User: How can a binder grip a patch of glutaredoxin where exposed aromatic rings and prolines lie among charged side chains? It has to cover the nonpolar surface without stranding charges away from water.

The target is: METIDKIKQQIAENTILLYMKGSPKLPSCGFSSQASQALMACGEKFAYVDILQNPDIRAELPKYAQWPTFPQLWVEGELIGGCDIILEMFQKGELQPLIKEAAARNEGDAE

The starting minibinder, 88 residues long, is: SALERMRELKDELERLVREGKDYTPEEMRAQMEVALELAVLYNRNVDGAPPEEREFFAEAEALMQSVASLALRPARERERRERRRRGQ

Reply: Every effect on binding described here, like every structure, is computed rather than measured. The binder lays helices 2 and 3 across target Trp67 and Pro68, while polar side chains reach target Lys21, Arg58, Glu60 and Asp84. Each design adds binder mutations to the template, meaning the best design so far, and is compared with it.

User: What do A35G, R44W and P74A do? On binder helix 2, Ala35 rests on target Pro68 and Arg44 pairs with target Glu60. Pro74, on helix 3, has no lasting contact.

Reply: Predicted binding is essentially unchanged, so the template stays. Gly35 only grazes target Pro68, and Trp44 finds no partner, which suggests that the salt bridge is dispensable.

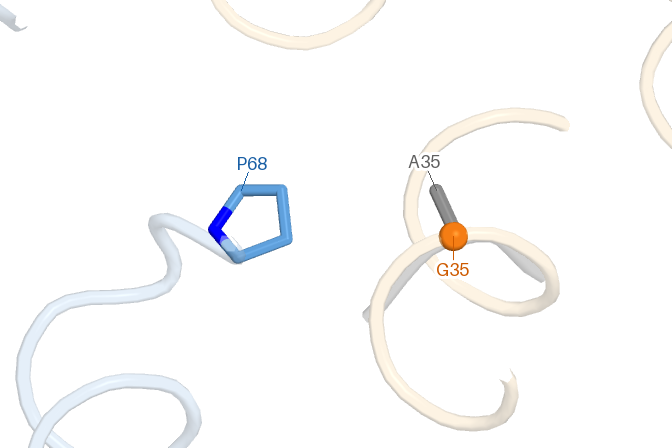
A35G beside target Pro68, with the old side chain gray, the new one orange and the target blue. Dashes in these pictures mark polar contacts in a single prediction; some don't hold up in repeat predictions, and the text doesn't count them.

User: What about A68L, S69Y and L72F on helix 3? Binder Ala68 touches target Trp67 and Pro68, Ser69 hydrogen-bonds to target Asp84, and Leu72 meets target Trp67 and Ile85.

Reply: This is a far poorer predicted binder, with no reliable placement on the target. Enlarging three side chains on the contact face probably holds the helix away.

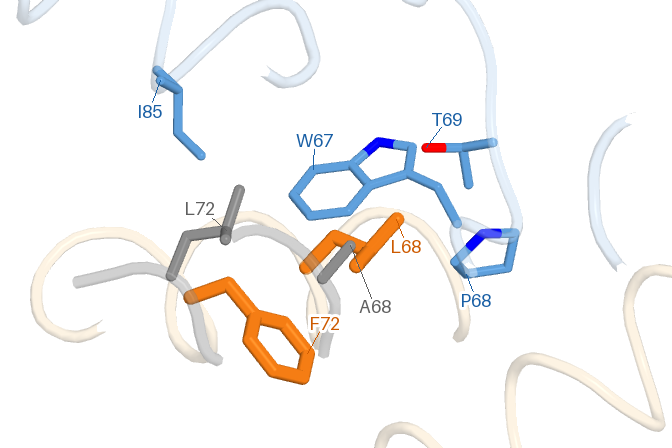
A68L and L72F with target Trp67, Pro68, Thr69 and Ile85.

User: And Y23G in a loop, R44A, and A62V on helix 3? Of these binder residues, only Arg44 has a steady partner, target Glu60.

Reply: The mutations are expected to make little difference and are not kept. None of the new residues engages the target, and binder Ala71 replaces Leu72 against target Trp67. Again the Arg44 salt bridge looks unnecessary.

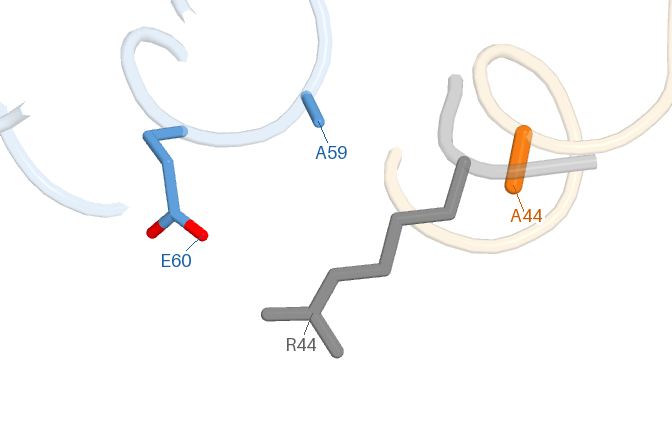
R44A near target Ala59 and Glu60.

User: Suppose A35S, R44D and A68L come together. Both binder alanines touch target Pro68, Ala68 also meets target Trp67, and Arg44 pairs with target Glu60.

Reply: Predicted binding is greatly reduced, and the complex cannot be modelled with confidence. A68L has now appeared in two poor designs, so crowding is plausible, though Asp44 might also repel target Glu60.

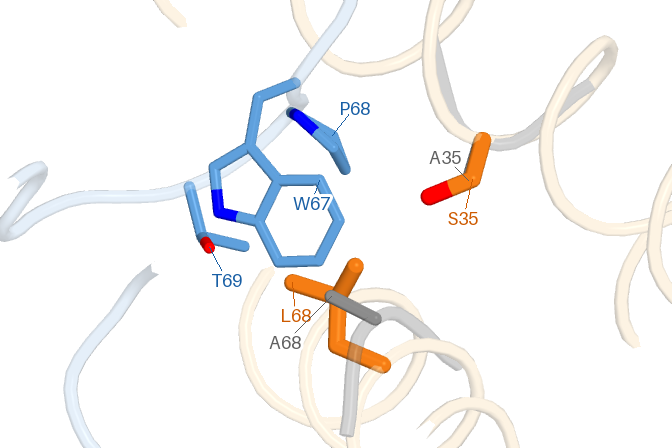
A68L and A35S overlaid on the template complex, by target Trp67, Pro68 and Thr69.

User: How do A35M, L36M and E61L fare? Binder Ala35 touches target Pro68, its neighbour Leu36 nestles among target Pro62, Gln66, Trp67 and Pro68, and Glu61 on helix 3 pairs with target Lys21.

Reply: They are expected to hurt badly. No dependable structure emerges, but methionine may be too long for position 35 or fit less snugly at 36. The charge pair is removed too.

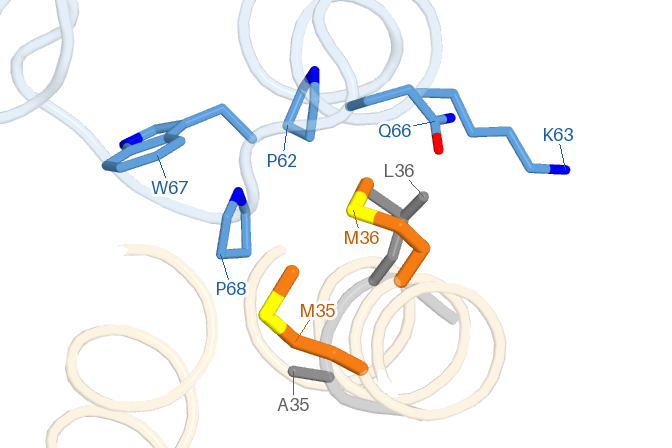
L36M and A35M among target Pro62, Gln66, Trp67 and Pro68.

User: What of A39M, D47Q and M64Y? Binder Ala39 on helix 2 touches target Pro68, loop residue Asp47 pairs with target Arg58, and Met64 on helix 3 brushes target Thr69.

Reply: The design is a much poorer predicted binder, and its docking is uncertain. Extra bulk around target Pro68 and loss of the charge facing target Arg58 are both plausible causes.

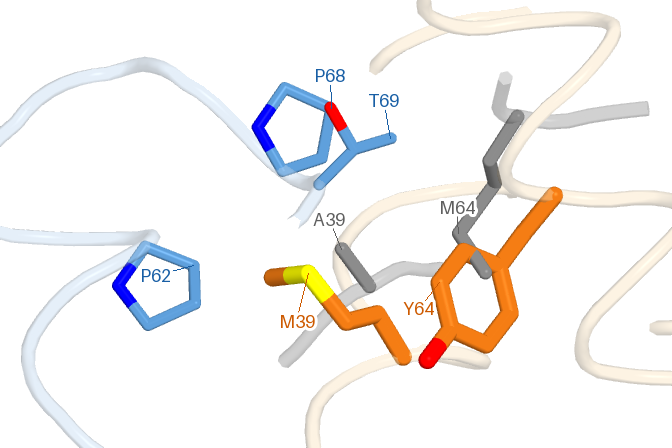
A39M and M64Y with target Pro62, Pro68 and Thr69.

User: Consider L36A, R44Y and Q65S. Binder Leu36 sits between target Pro62 and the Trp67 loop, and Arg44 faces target Glu60. Gln65 on helix 3 touches target Phe31 and Thr69 and hydrogen-bonds to the backbone of target Phe70.

Reply: Predicted binding is reduced. Ala36 reaches only target Gln66, and Ser65 scarcely meets target Thr69. Tyr44 touches target Ala59 and hydrogen-bonds to target Glu60, but that apparently cannot repay the packing lost by the shortened side chains.

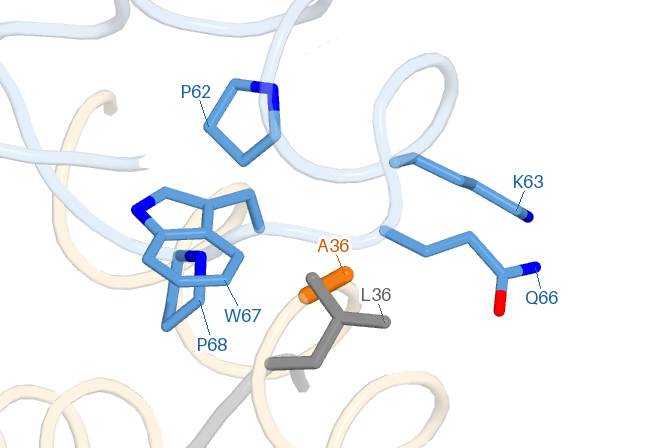
L36A among target Pro62, Gln66, Trp67 and Pro68.

User: What happens with V40E, Q65M and S69T? Binder Val40 on helix 2 skims target Lys63, Gln65 meets target Phe31, Thr69 and Phe70, and Ser69 hydrogen-bonds to target Asp84.

Reply: This combination is expected to hurt. Glu40 just brushes target Ala59, Met65 keeps only target Phe31, and Thr69 retains the hydrogen bond but no longer nestles against target Asp84. The fit seems looser, though no single mutation can be blamed.

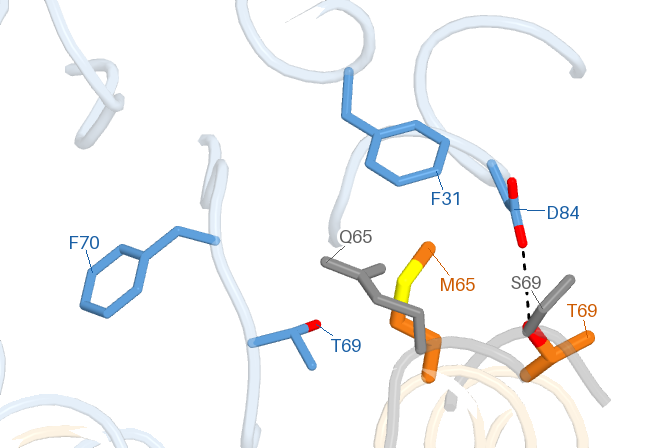
Q65M and S69T with target Phe31, Thr69, Phe70 and Asp84.

User: And Q65M with P74L and E77W, all on helix 3? Binder Gln65 has those same partners, while Pro74 and Glu77 have no steady ones.

Reply: This is a far better predicted binder and becomes the template. Met65 lies against target Phe31, Cys83 and Asp84. Binder Glu61 gains target Phe31 and Met64 gains target Pro68 and Thr69, although Met32 loosens from target Pro68. Flexible, nonpolar methionine suits an aromatic ring and a cysteine, and removing proline may steady the helix. Since Q65M also occurs in a poorer design, its companions evidently matter.

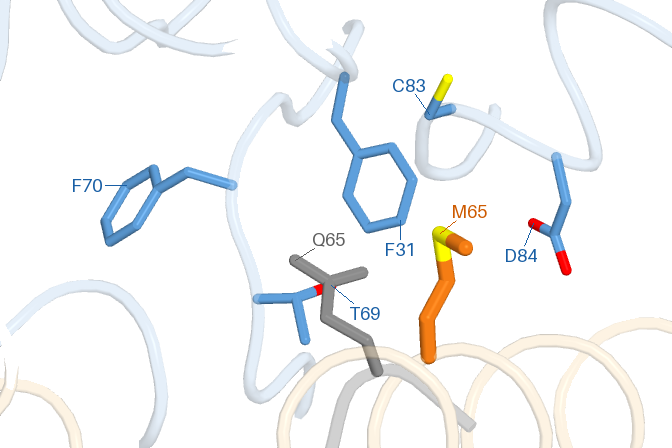
Q65M with target Phe31, Thr69, Phe70, Cys83 and Asp84.

User: What do G20A in a loop and E55R and R81E on helix 3 do? None of these binder residues holds the target.

Reply: Predicted binding is sharply reduced. The binder docks differently, yet the new residues make no lasting contacts either, so local interactions do not explain the result.

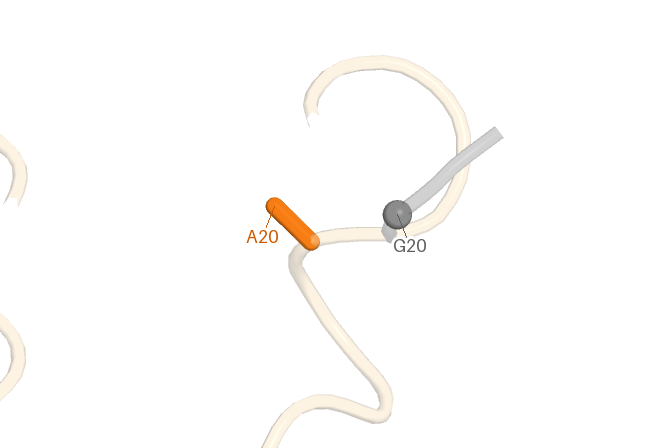
G20A with the template superimposed on the new placement, and no target residue near enough to show.

User: How about M32S, R73Q and R76L? Binder Met32 on helix 2 grazes target Gln66 and Pro68. On helix 3, Arg73 forms a salt bridge with target Glu88, and Arg76 hydrogen-bonds to the backbone of target Leu79 and Ile80.

Reply: They are expected to hurt greatly, and no trustworthy complex results. The arginines may anchor this end of the helix: glutamine lacks the charge, and a leucine side chain cannot donate hydrogen bonds.

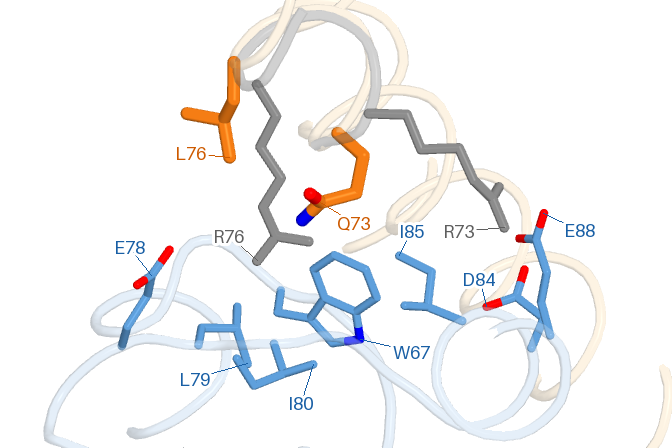
R76L and R73Q overlaid on the template complex, near target Leu79, Ile80 and Glu88.

User: What about G20A, N43Q and A75E? Binder Asn43 on helix 2 touches and hydrogen-bonds to target Arg58. Loop residue Gly20 and Ala75 on helix 3 lack steady contacts.

Reply: Predicted binding is improved, and all three mutations enter the template. Gln43 keeps its hold on target Arg58 and also reaches target Phe70, while binder Glu61 loses its salt bridge to target Lys21. Glutamine's extra methylene is a plausible reason, since Ala20 and Glu75 stay clear of the target, but it is not tested alone.

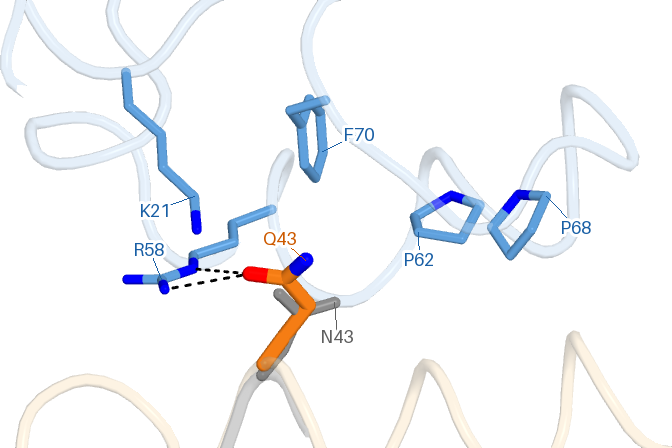
N43Q with target Lys21, Arg58, Pro62, Pro68 and Phe70.

User: Take A68M, R73F and R76I. Binder Ala68 rests on target Trp67 and Pro68, while the arginines hold target Glu88 and the backbone of target Leu79 and Ile80.

Reply: That gives a far poorer predicted binder. Met68 keeps the same partners, but the binder shifts, and neither Phe73 nor Ile76 engages the target. Lost polar anchors and added bulk at 68 could both contribute.

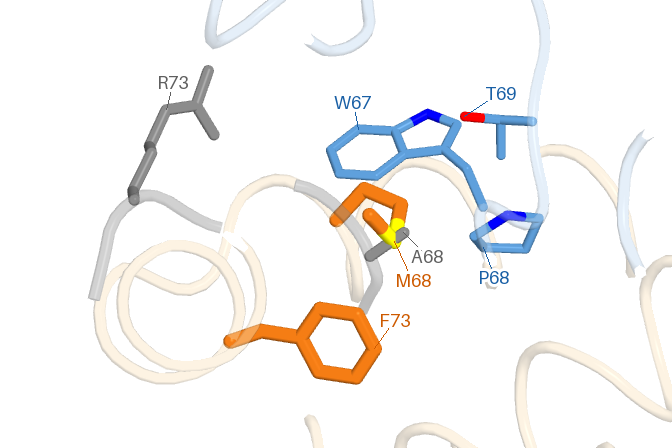
A68M and R73F with the template superimposed on the new placement, showing target Trp67, Pro68 and Thr69.

User: And A39L, Y42E and R73Y? On binder helix 2, Ala39 touches target Pro68 and Tyr42 skims target Lys21, while Arg73 on helix 3 pairs with target Glu88.

Reply: Predicted binding is much reduced, with no convincing arrangement of the pair. This echoes the other designs that enlarge Ala39 or remove Arg73, without separating those effects.

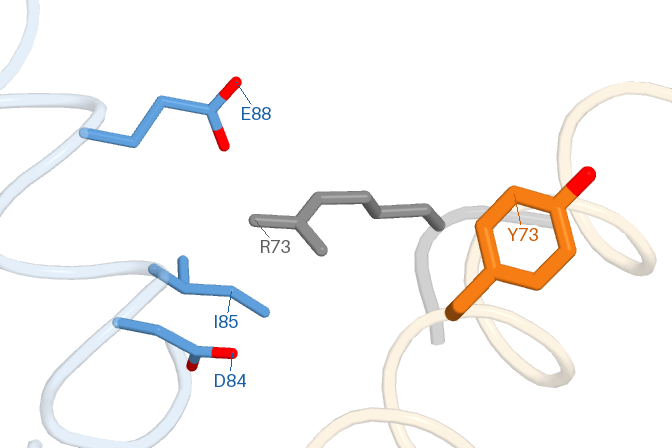
R73Y overlaid on the template complex, by target Asp84, Ile85 and Glu88.

User: What follows from M28Q on helix 2, with R54E and L74N on helix 3? None of these binder residues has a regular target partner.

Reply: Predicted binding is about unchanged, and the template stays. The new residues also remain unengaged, though binder Ala35 eases off target Pro68. Leucine itself appears unnecessary at 74.

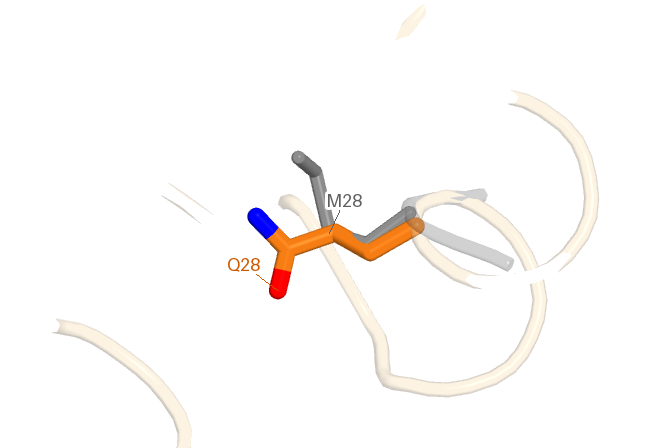
M28Q, with no target residue close enough to show.

User: What of M64I, M65S and A68M on helix 3? Binder Met64 touches target Pro68 and Thr69, Met65 covers target Phe31, Cys83 and Asp84, and Ala68 meets target Trp67 and Pro68.

Reply: These are expected to hurt severely, leaving the binder without a credible position. Serine probably cannot span methionine's patch, while position 68 gains bulk where there seems little room.

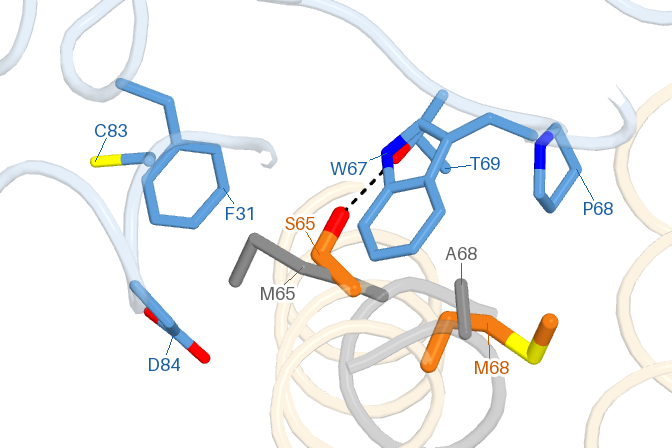
M65S and A68M with target Phe31, Trp67, Pro68, Cys83 and Asp84.

User: How do A35Q, M65L and L72F compare? Binder Ala35 touches target Pro68, Met65 covers target Phe31, Cys83 and Asp84, and Leu72 meets target Trp67 and Ile85.

Reply: The design is a much poorer predicted binder. Phe72 adds target Leu79 and Ile80, but Leu65 misses target Cys83. Gln35 still touches target Pro68, while binder Leu36 loses target Pro62, Trp67 and Pro68. The larger residues may prise helix 2 away, so contacts gained in one place can cost others.

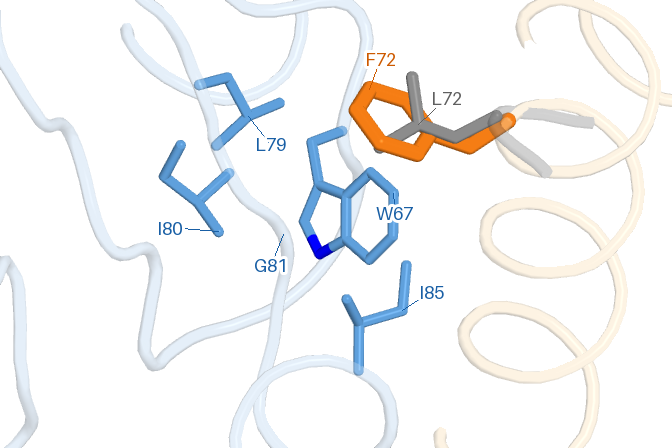
L72F with target Trp67, Leu79, Ile80 and Ile85.

User: And A35E, L36H and D47L? Binder Ala35 and Leu36 lie against the target surface around Pro68, and Asp47 pairs with target Arg58.

Reply: Predicted binding is greatly reduced, and the modelled complex is unreliable. Burying polar groups against proline and tryptophan is probably costly, and leucine cannot replace the salt bridge.

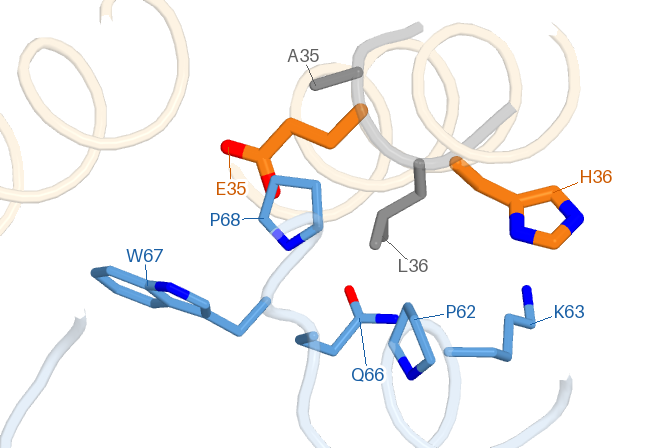
L36H and A35E overlaid on the template complex, among target Pro62, Gln66, Trp67 and Pro68.

User: Which design is best overall?

Reply: The one carrying G20A, N43Q, Q65M, P74L, A75E and E77W. It is a far better predicted binder than the start, and its interface is modelled with confidence.

Its sequence is: SALERMRELKDELERLVREAKDYTPEEMRAQMEVALELAVLYQRNVDGAPPEEREFFAEAEALMMSVASLALRLERWRERRERRRRGQ

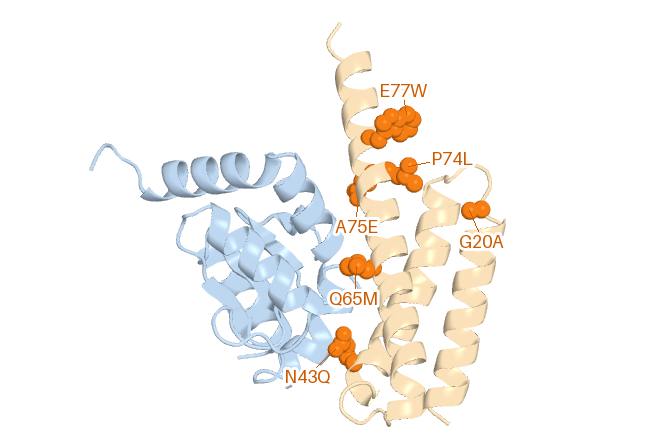
The final complex, with the target pale blue, the binder pale orange and side chains that differ from the start as orange spheres.

User: What does this target want from a binder?

Reply: The mutations come in groups, so each preference is an inference. The predictions favor a close nonpolar fit around target Trp67 and Pro68, with small alanines at binder positions 35, 39 and 68, flanked by Leu36, Met64 and Leu72. In the best design, flexible Met65 covers target Phe31 and Cys83.

Around that core they favor polar binder residues with matching partners: Gln43 and Asp47 for target Arg58, Ser69 for target Asp84, Arg73 for target Glu88, and Arg76 for the backbone of target Leu79 and Ile80. Binder position 44 seems tolerant, and 74 need not be leucine. The predictions disfavor enlarging the core alanines, putting small or polar residues at 36 or serine at 65, and stripping the charges from 47, 73 and 76.